The target is a GAF domain-containing protein from Sphingomonas. Its binding site runs along the N-terminal tail and the helix that follows, and takes in part of a helix near the C-terminus.

Target sequence: MPQRGLLNRRVRLAHTLGLLSAASDATDAVAILRDHARVIAASDGVTVVRREGDEVAYVAEDAISPLWTGQRFPMARCISGLAIMAGKPILIPDIRNDSRVPMNAYLATFVQSMAMFPIGRAAAIGAYWKHAGPIDPVTVELMPELAAAAREIFDPSAPEVRAAG

Starting design, a 68-residue minibinder: SDDEENERVVREHRGIKALMRAIVREFRSNPRFRRNRARTFREAKRLFEADDRRFRRFARRNVGDVDD

Structure prediction before any mutation:
């Protein structure tokens, strides 16, 4: 039973990497992530977030109830922006015990715990759970691989885009 | 019931198998996937092959032969 869940998640990851490798542009990649990331994350919701200047835009989601698709936030004032700027995942086992969380945006949602996975400097994938607790280690293993594959589309290796690093 | 549970297991297996067939096609036809994601493909394939052997045993005992 747990091994079949892990098999499903790893097979879905491999399939999604294949889809991303064949994707034409960022619009395709957003849809691929929306359709597949929640199974890979084993979460109650996912968001796809794009950096646009000094803001992030929540451009897609797949969740048990609405999150923030269609909304924009300053990068310094949201977890997705913080993860993009830090260049590494942010794990929050209990949003009520983390001062980085802008609680006003979370009060009307199901979210009690979350993880944010940056896609280079250009985007992020958020995963959200309705219960607080340690973030699933399999999620922490698999989601960075998904984000790395998506980076090739959202933040390509073009010298001007990558030259900042 | 046992019949409902057995049907659920068969559907789940067919779904995973369909995804593996899609991955194999992408691996064969897409040089970037082959170059950059070969480890992920091999890990998924290994897990699926072991699960498929277990499923075939389950199917013979509980539902009879199922298609490949």
């Amino acid at each position: 039973m747990p091994q079949r869940g892990l098999l499903n998640r790893r097979v879905r990851l491999a399939h999604t990497l294949g889809l991303l490798s064949a994707a034409s542009d960022a619009t395709d990649a957003v849809a691929i992530l929306r359709d597949h990331a929640r199974v890979i994350a084993a979460s109650d919701g996912v968001t796809v977030v794009r950096r646009e200047g000094d803001e992030v835009a929540y451009v897609a989601e797949d969740a048990i109830s609405p999150l923030w698709t269609g909304q924009r936030f300053p990068m310094a004032r949201c977890i997705s922006g913080l993860a993009i700027m830090a260049g590494k995942p942010i794990l929050i086992p209990d949003i009520r015990n983390d001062s980085r969380v802008p609680m006003n945006a979370y009060l009307a949602t199901f979210v009690q715990s979350m993880a944010m996975f940056p896609i280079g400097r250009a985007a992020a994938i958020g995963a959200y759970w309705k219960h607080a607790g340690p973030i699933d280690p399999v999620t922490v293993e698999l989601m960075p691989e998904l984000a790395a594959a998506a980076r090739e589309i959202f933040d390509p290796s073009a010298p001007e885009v990558r030259a900042a690093g | 019931s046992d019949d409902e549970e057995n049907e659920r297991v068969v559907r789940e297996h067919r779904g995973i198998k369909a995804l593996m067939r899609a991955i194999v096609r992408e691996f064969r036809s897409n040089p970037r996937f082959r170059r950059n994601r070969a480890r992920t493909f091999r890990e998924a394939k290994r897990l699926f092959e072991a699960d498929d052997r277990r499923f075939r045993r389950f199917a013979r005992r509980n539902v009879g032969d199922v298609d490949d």

All structures and binding outcomes here were computed rather than measured, so read each as a prediction.

Two binder helices formed the starting interface. Helix 1 laid I16, L19, M20 and I23 against target L7, V11, A14 and H15. Helix 2 gathered F33, R37 and T40 around target L17 and made salt bridges to target R4, R10 and E152. Each mutant was built on the running best, initially this design, and compared with it.

The E26W mutant was dropped, as it was predicted to bind the target far worse. In helix 1, E26 had rested against target G18, whereas the mutant could not be placed reliably. Tryptophan may be too large for this spot, though no contacts were available to confirm that.

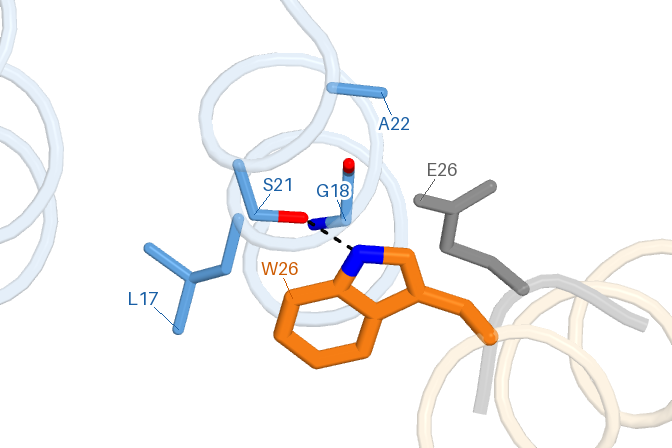
E26W beside target L17, G18, S21 and A22, with the old side chain in gray, the new one in orange and target residues in blue. In every panel, a dashed line is a polar contact in that particular model; only those that persist from model to model count as bonds in the text.

The consequence of T40R/R54N was weaker predicted binding. In helix 2, T40 had touched target L13, A14 and L17 and hydrogen-bonded to E145. R40 formed salt bridges with target E141 and E145, and binder R39 also paired with E145, but R40 lost target A14 and came near the positive charge of target R10. N54 gave up a hydrogen bond to target Q3 and only grazed M1. The added salt bridges did not rescue the pair, and neither substitution can be blamed alone.

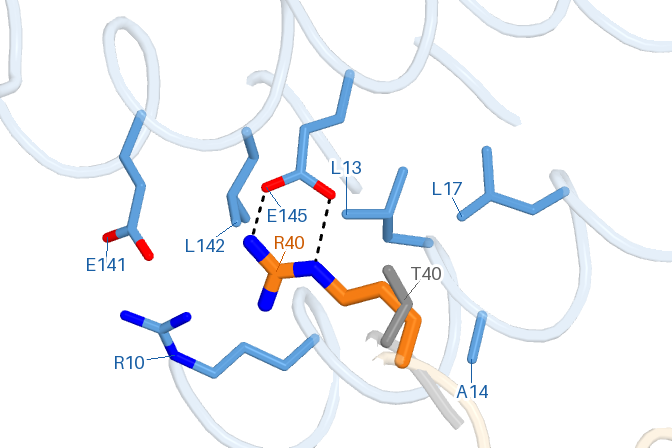
T40R among target R10, L13, A14, L17, E141 and E145.

D51W weakened modelled binding to the target. Both side chains at this helix 2 position touched target L7, but only aspartate formed a salt bridge with target R4. Losing that charge pair probably contributed.

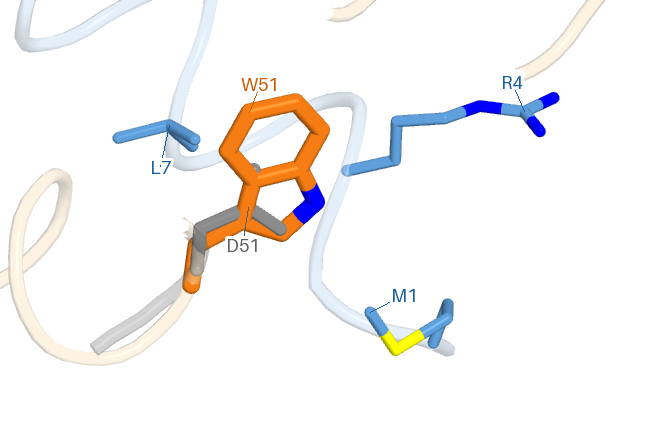
D51W with target M1, R4 and L7.

The F33V mutant's predicted binding underperformed the running best. F33, early in helix 2, had covered target L17 and G18, and the valine mutant had no dependable pose. Glycine leaves a flat patch on a helix, which a ring can cover and a short, branched side chain may fail to reach.

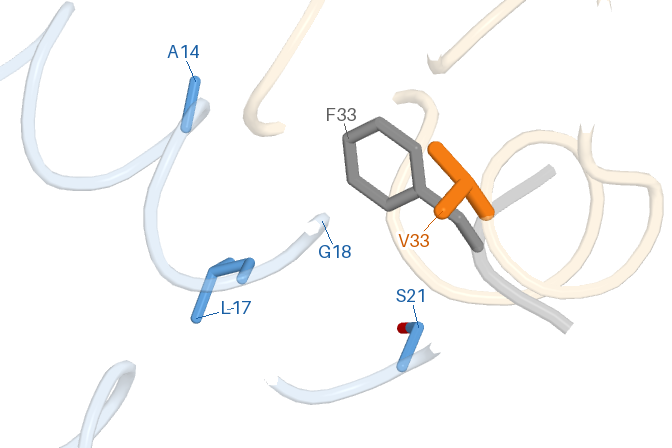
F33V facing target A14, L17, G18 and S21.

The F33I/D51E mutant was discarded, with far worse computed binding. Its placement was uncertain, so the fate of the old contacts (F33 on target L17 and G18, D51 on target R4 and L7) was unknown. Isoleucine removed the ring and glutamate lengthened the acid, but their effects could not be separated.

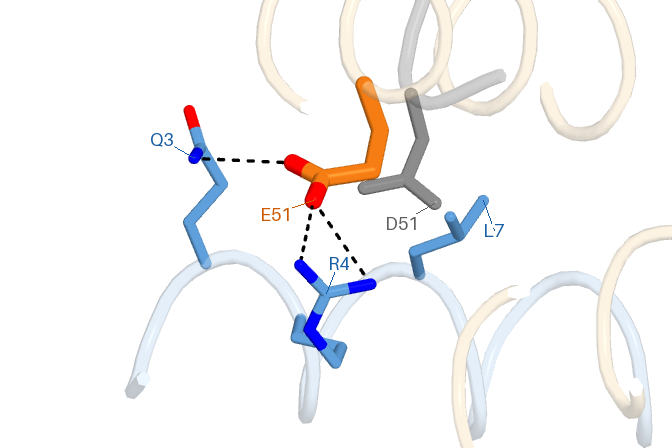
D51E near target Q3, R4 and L7.

V9I/N30V resulted in stronger predicted binding and became the running best. In helix 1, V9 had only brushed target R4, while I9 lay against target M1 and made a backbone hydrogen bond with R4. In the binder's loop, N30 had skimmed target G18, S21 and A22, while V30 settled onto the latter two. Binder E26 also gained a hydrogen bond to target H15, and binder R54 and F58 reached target M1. Modest hydrophobic side chains seemed to suit both ends of the site, although neither substitution was tested alone.

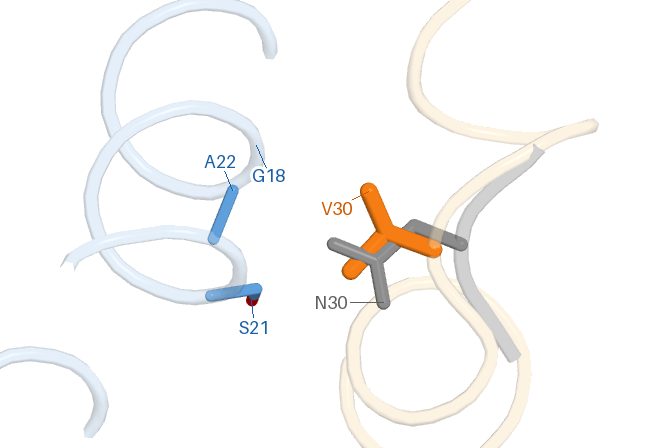
N30V beside target G18, S21 and A22.

E26M/V30H weakened predicted binding. M26 touched target H15, G18 and L19 but lacked glutamate's hydrogen bond to H15. H30 kept target A22, but both it and binder R32 lost their packing against target S21. Either substitution could have carried the cost.

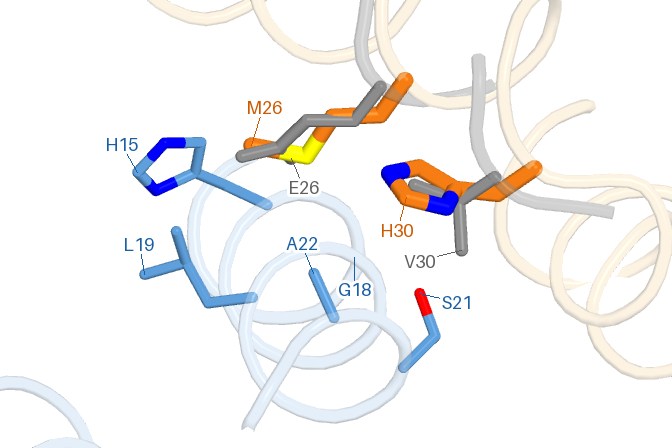
E26M and V30H with target H15, G18, L19, S21 and A22.

The I9P mutant's modelled binding fell far below the running best. I9 had engaged target M1 and R4, and with proline no reliable complex emerged. Proline lacks a backbone amide hydrogen and may have distorted helix 1.

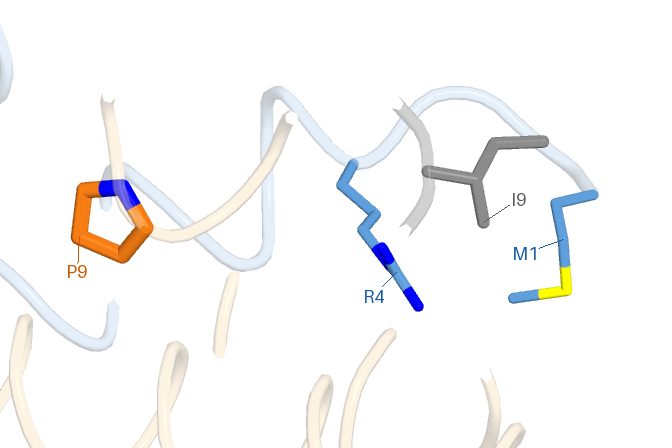
I9P laid onto the earlier design's pose, near target M1 and R4.

The I9F mutant was dropped for far worse predicted binding. F9 still touched target M1 and R4, but the backbone hydrogen bond disappeared and binder F58 lost target M1. The ring probably disturbed the fit of the target's tail.

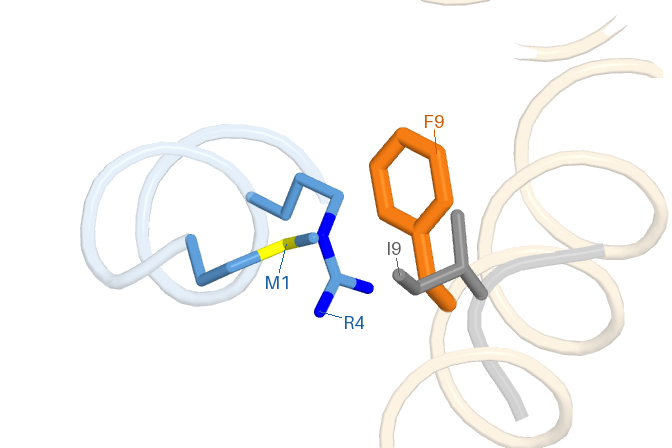
I9F with target M1 and R4, the old binder laid onto the new pose.

The consequence of A22F was greatly weakened computed binding. Binder A22, in helix 1, had made only glancing contact with target H15, and the mutant could not be positioned with confidence. There may be no room for a ring here, however little the alanine touched.

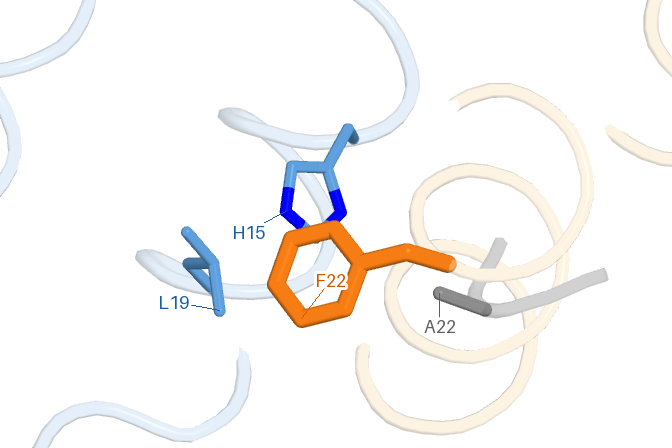
A22F laid onto the earlier design's pose, beside target H15 and L19.

R37H greatly strengthened predicted binding and was carried forward. In helix 2, R37 had touched target L17, A148 and A149, hydrogen-bonded to the A148 backbone and formed a salt bridge with E152. H37 kept only the packing against target L17 and A149, so the contacts do not explain the gain. Perhaps a compact ring fits between the two target helices more easily than a long, flexible, charged chain.

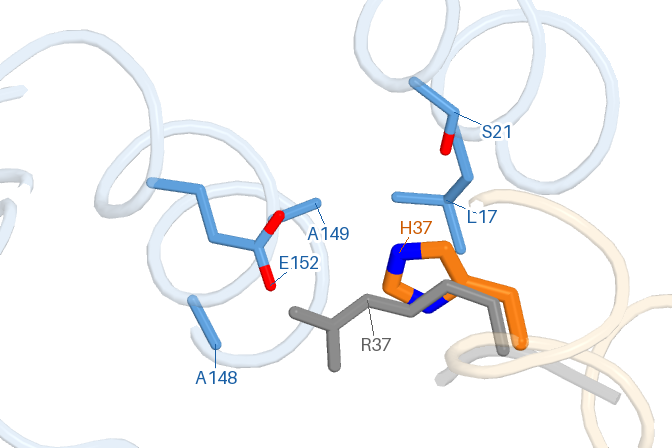
R37H among target L17, S21, A148, A149 and E152.

The I9Y mutant's predicted binding trailed the running best by a wide margin. The contacts of I9 with target M1 and R4 gave way to an uncertain pose. Together with phenylalanine, this suggested that position 9 accommodates aromatic bulk poorly.

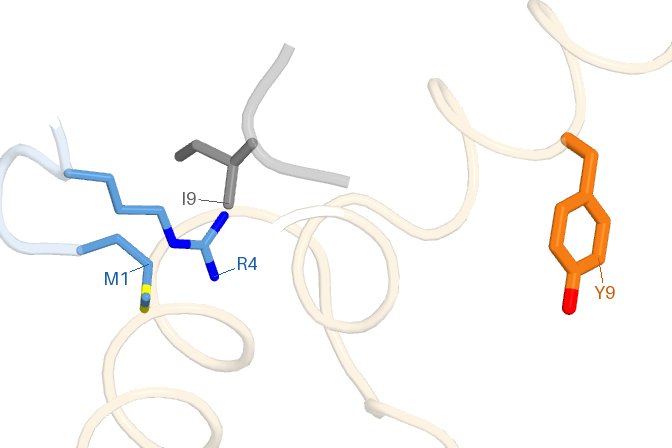
I9Y laid onto the earlier design's pose, near target M1 and R4.

The F33S mutant was set aside, as it was expected to bind far worse. Where F33 had covered target L17 and G18, serine barely reached target G18 and S21. Binder H37 gained a hydrogen bond to target S21, while binder R32 stopped packing there. The new polar contact apparently could not replace the ring's nonpolar surface.

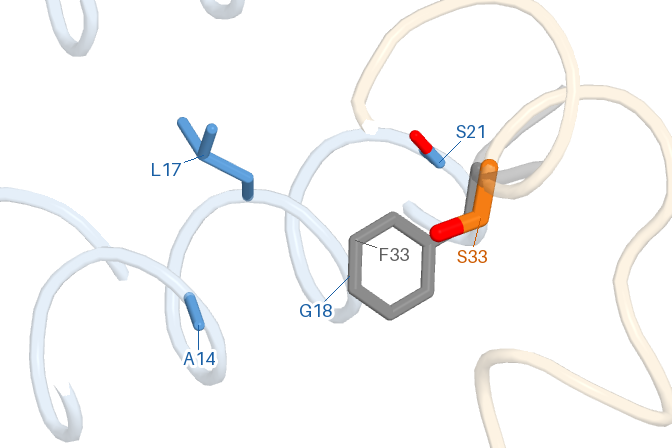
F33S facing target A14, L17, G18 and S21.

F33Y/D51W led to weaker modelled binding. Y33 retained target L17 and G18 and added a hydrogen bond to the target A14 backbone. W51 touched target M1, P2 and L7, but target R4 lost both its salt bridge to position 51 and its backbone hydrogen bond with binder I9. Since D51W alone had already hurt an earlier design, tyrosine was not necessarily at fault.

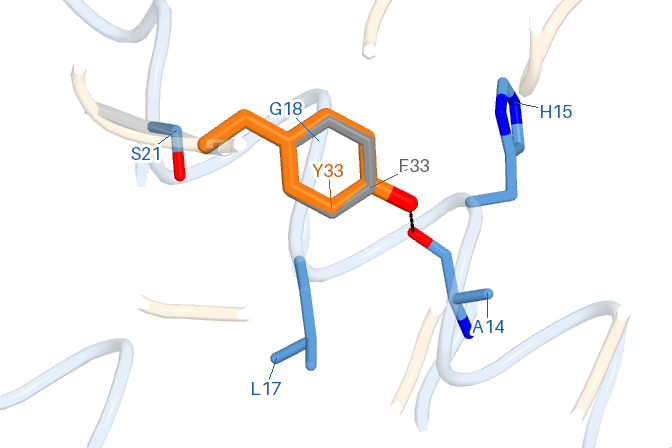
F33Y with target A14, H15, L17, G18 and S21.

E12W left predicted binding about unchanged and was not retained. In helix 1, E12 had formed a salt bridge with target R4, whereas W12 lay against target R4 and L7. Binder I16 gained contact with target V11, and binder I9 lost its hydrogen bond with R4. Added packing may have offset the lost polar contacts.

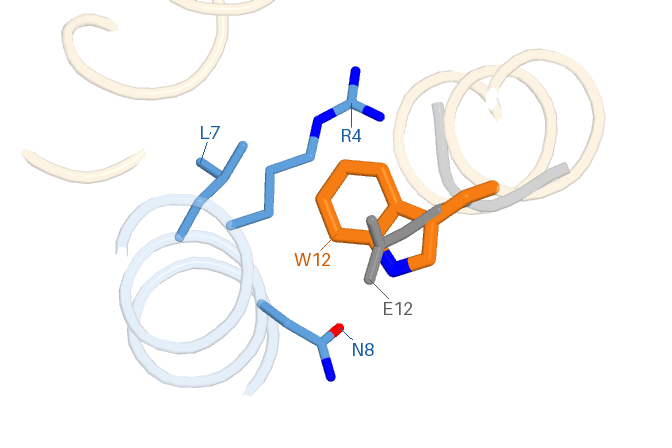
E12W beside target R4, L7 and N8.

The I23T mutant's predicted binding outperformed the running best, which it replaced. In helix 1, I23 had touched target V11, A14 and H15. T23 kept the latter two, while binder M20 picked up V11. The smaller, still branched side chain may have let the helices settle together more comfortably.

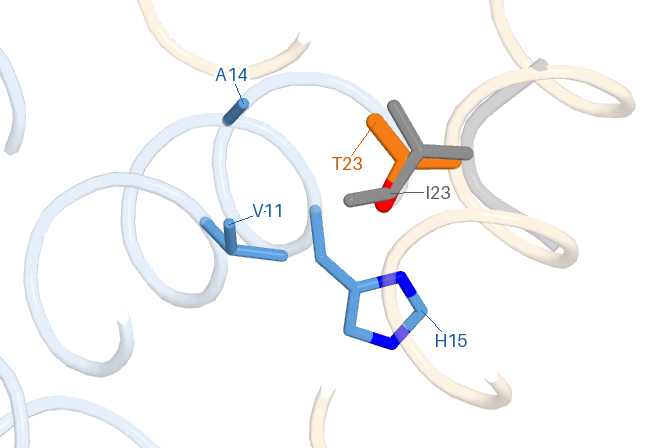
I23T against target V11, A14 and H15.

The E26V/N36Y mutant showed no clear gain or loss in computed binding and was not kept. V26 held target G18 but lost target L19 and the hydrogen bond to H15, which binder T23 now supplied, perhaps in compensation. Binder R32 no longer packed against target S21. Position 36, in helix 2, made no lasting target contact with either side chain.

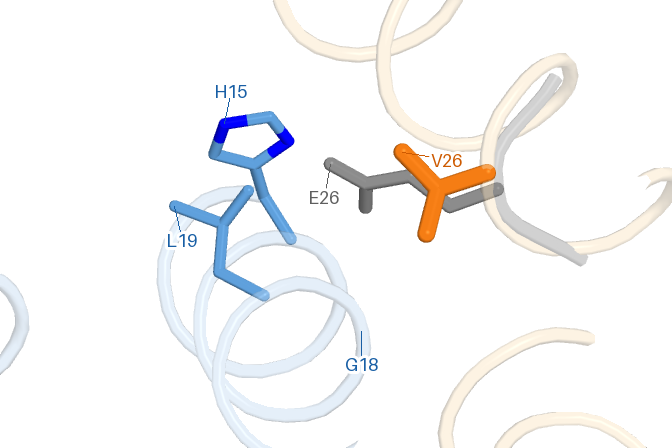
E26V near target H15, G18 and L19.

The consequence of F33R/F48M was much weaker predicted binding. R33 left target L17 and G18 and found no steady partner. Packing was also lost between binder V30, R32 and H37 and target A22, S21 and A149, respectively. Farther along helix 2, M48 rested on target L7, where F48 had only grazed L7 and V11. The earlier position 33 mutants make loss of that ring the likelier cause, though this pair did not isolate it.

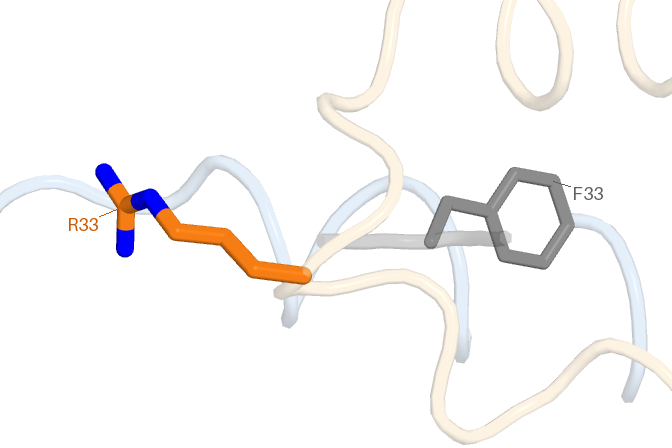
F33R, with the old binder laid onto the new pose and no target residue close enough to be drawn.

The best design overall carried V9I/I23T/N30V/R37H. It was predicted to bind far better than the start, and its interface was modelled with confidence.

Final sequence: SDDEENERIVREHRGIKALMRATVREFRSVPRFRRNHARTFREAKRLFEADDRRFRRFARRNVGDVDD

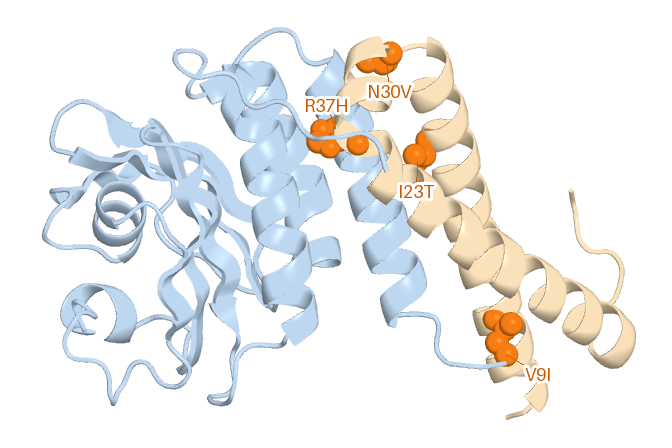
The whole final complex, with the target in pale blue, the binder in pale orange and side chains that differ from the start as orange spheres.

The predictions favor a binder that covers the target's N-terminal helix with closely fitted, mostly nonpolar side chains. Binder I16, L19, M20, A44 and L47 line the stretch from target L7 to H15, with threonine preferred to isoleucine at binder position 23. Around target L17 and G18, the favored set is phenylalanine at 33, histidine rather than arginine at 37, and probably threonine at 40. Isoleucine at 9 and valine at 30, favored as a pair, hold the two ends of the site. Binder D51 and R32 supply opposite charges for target R4 and E152, while position 26 appears to accept glutamate or valine.

The predictions disfavor proline or aromatic rings at binder position 9, large rings at 22, 26 and 51, and loss of the ring at 33. On this target, they appear to reward side chains that fit the available space more than they reward extra salt bridges.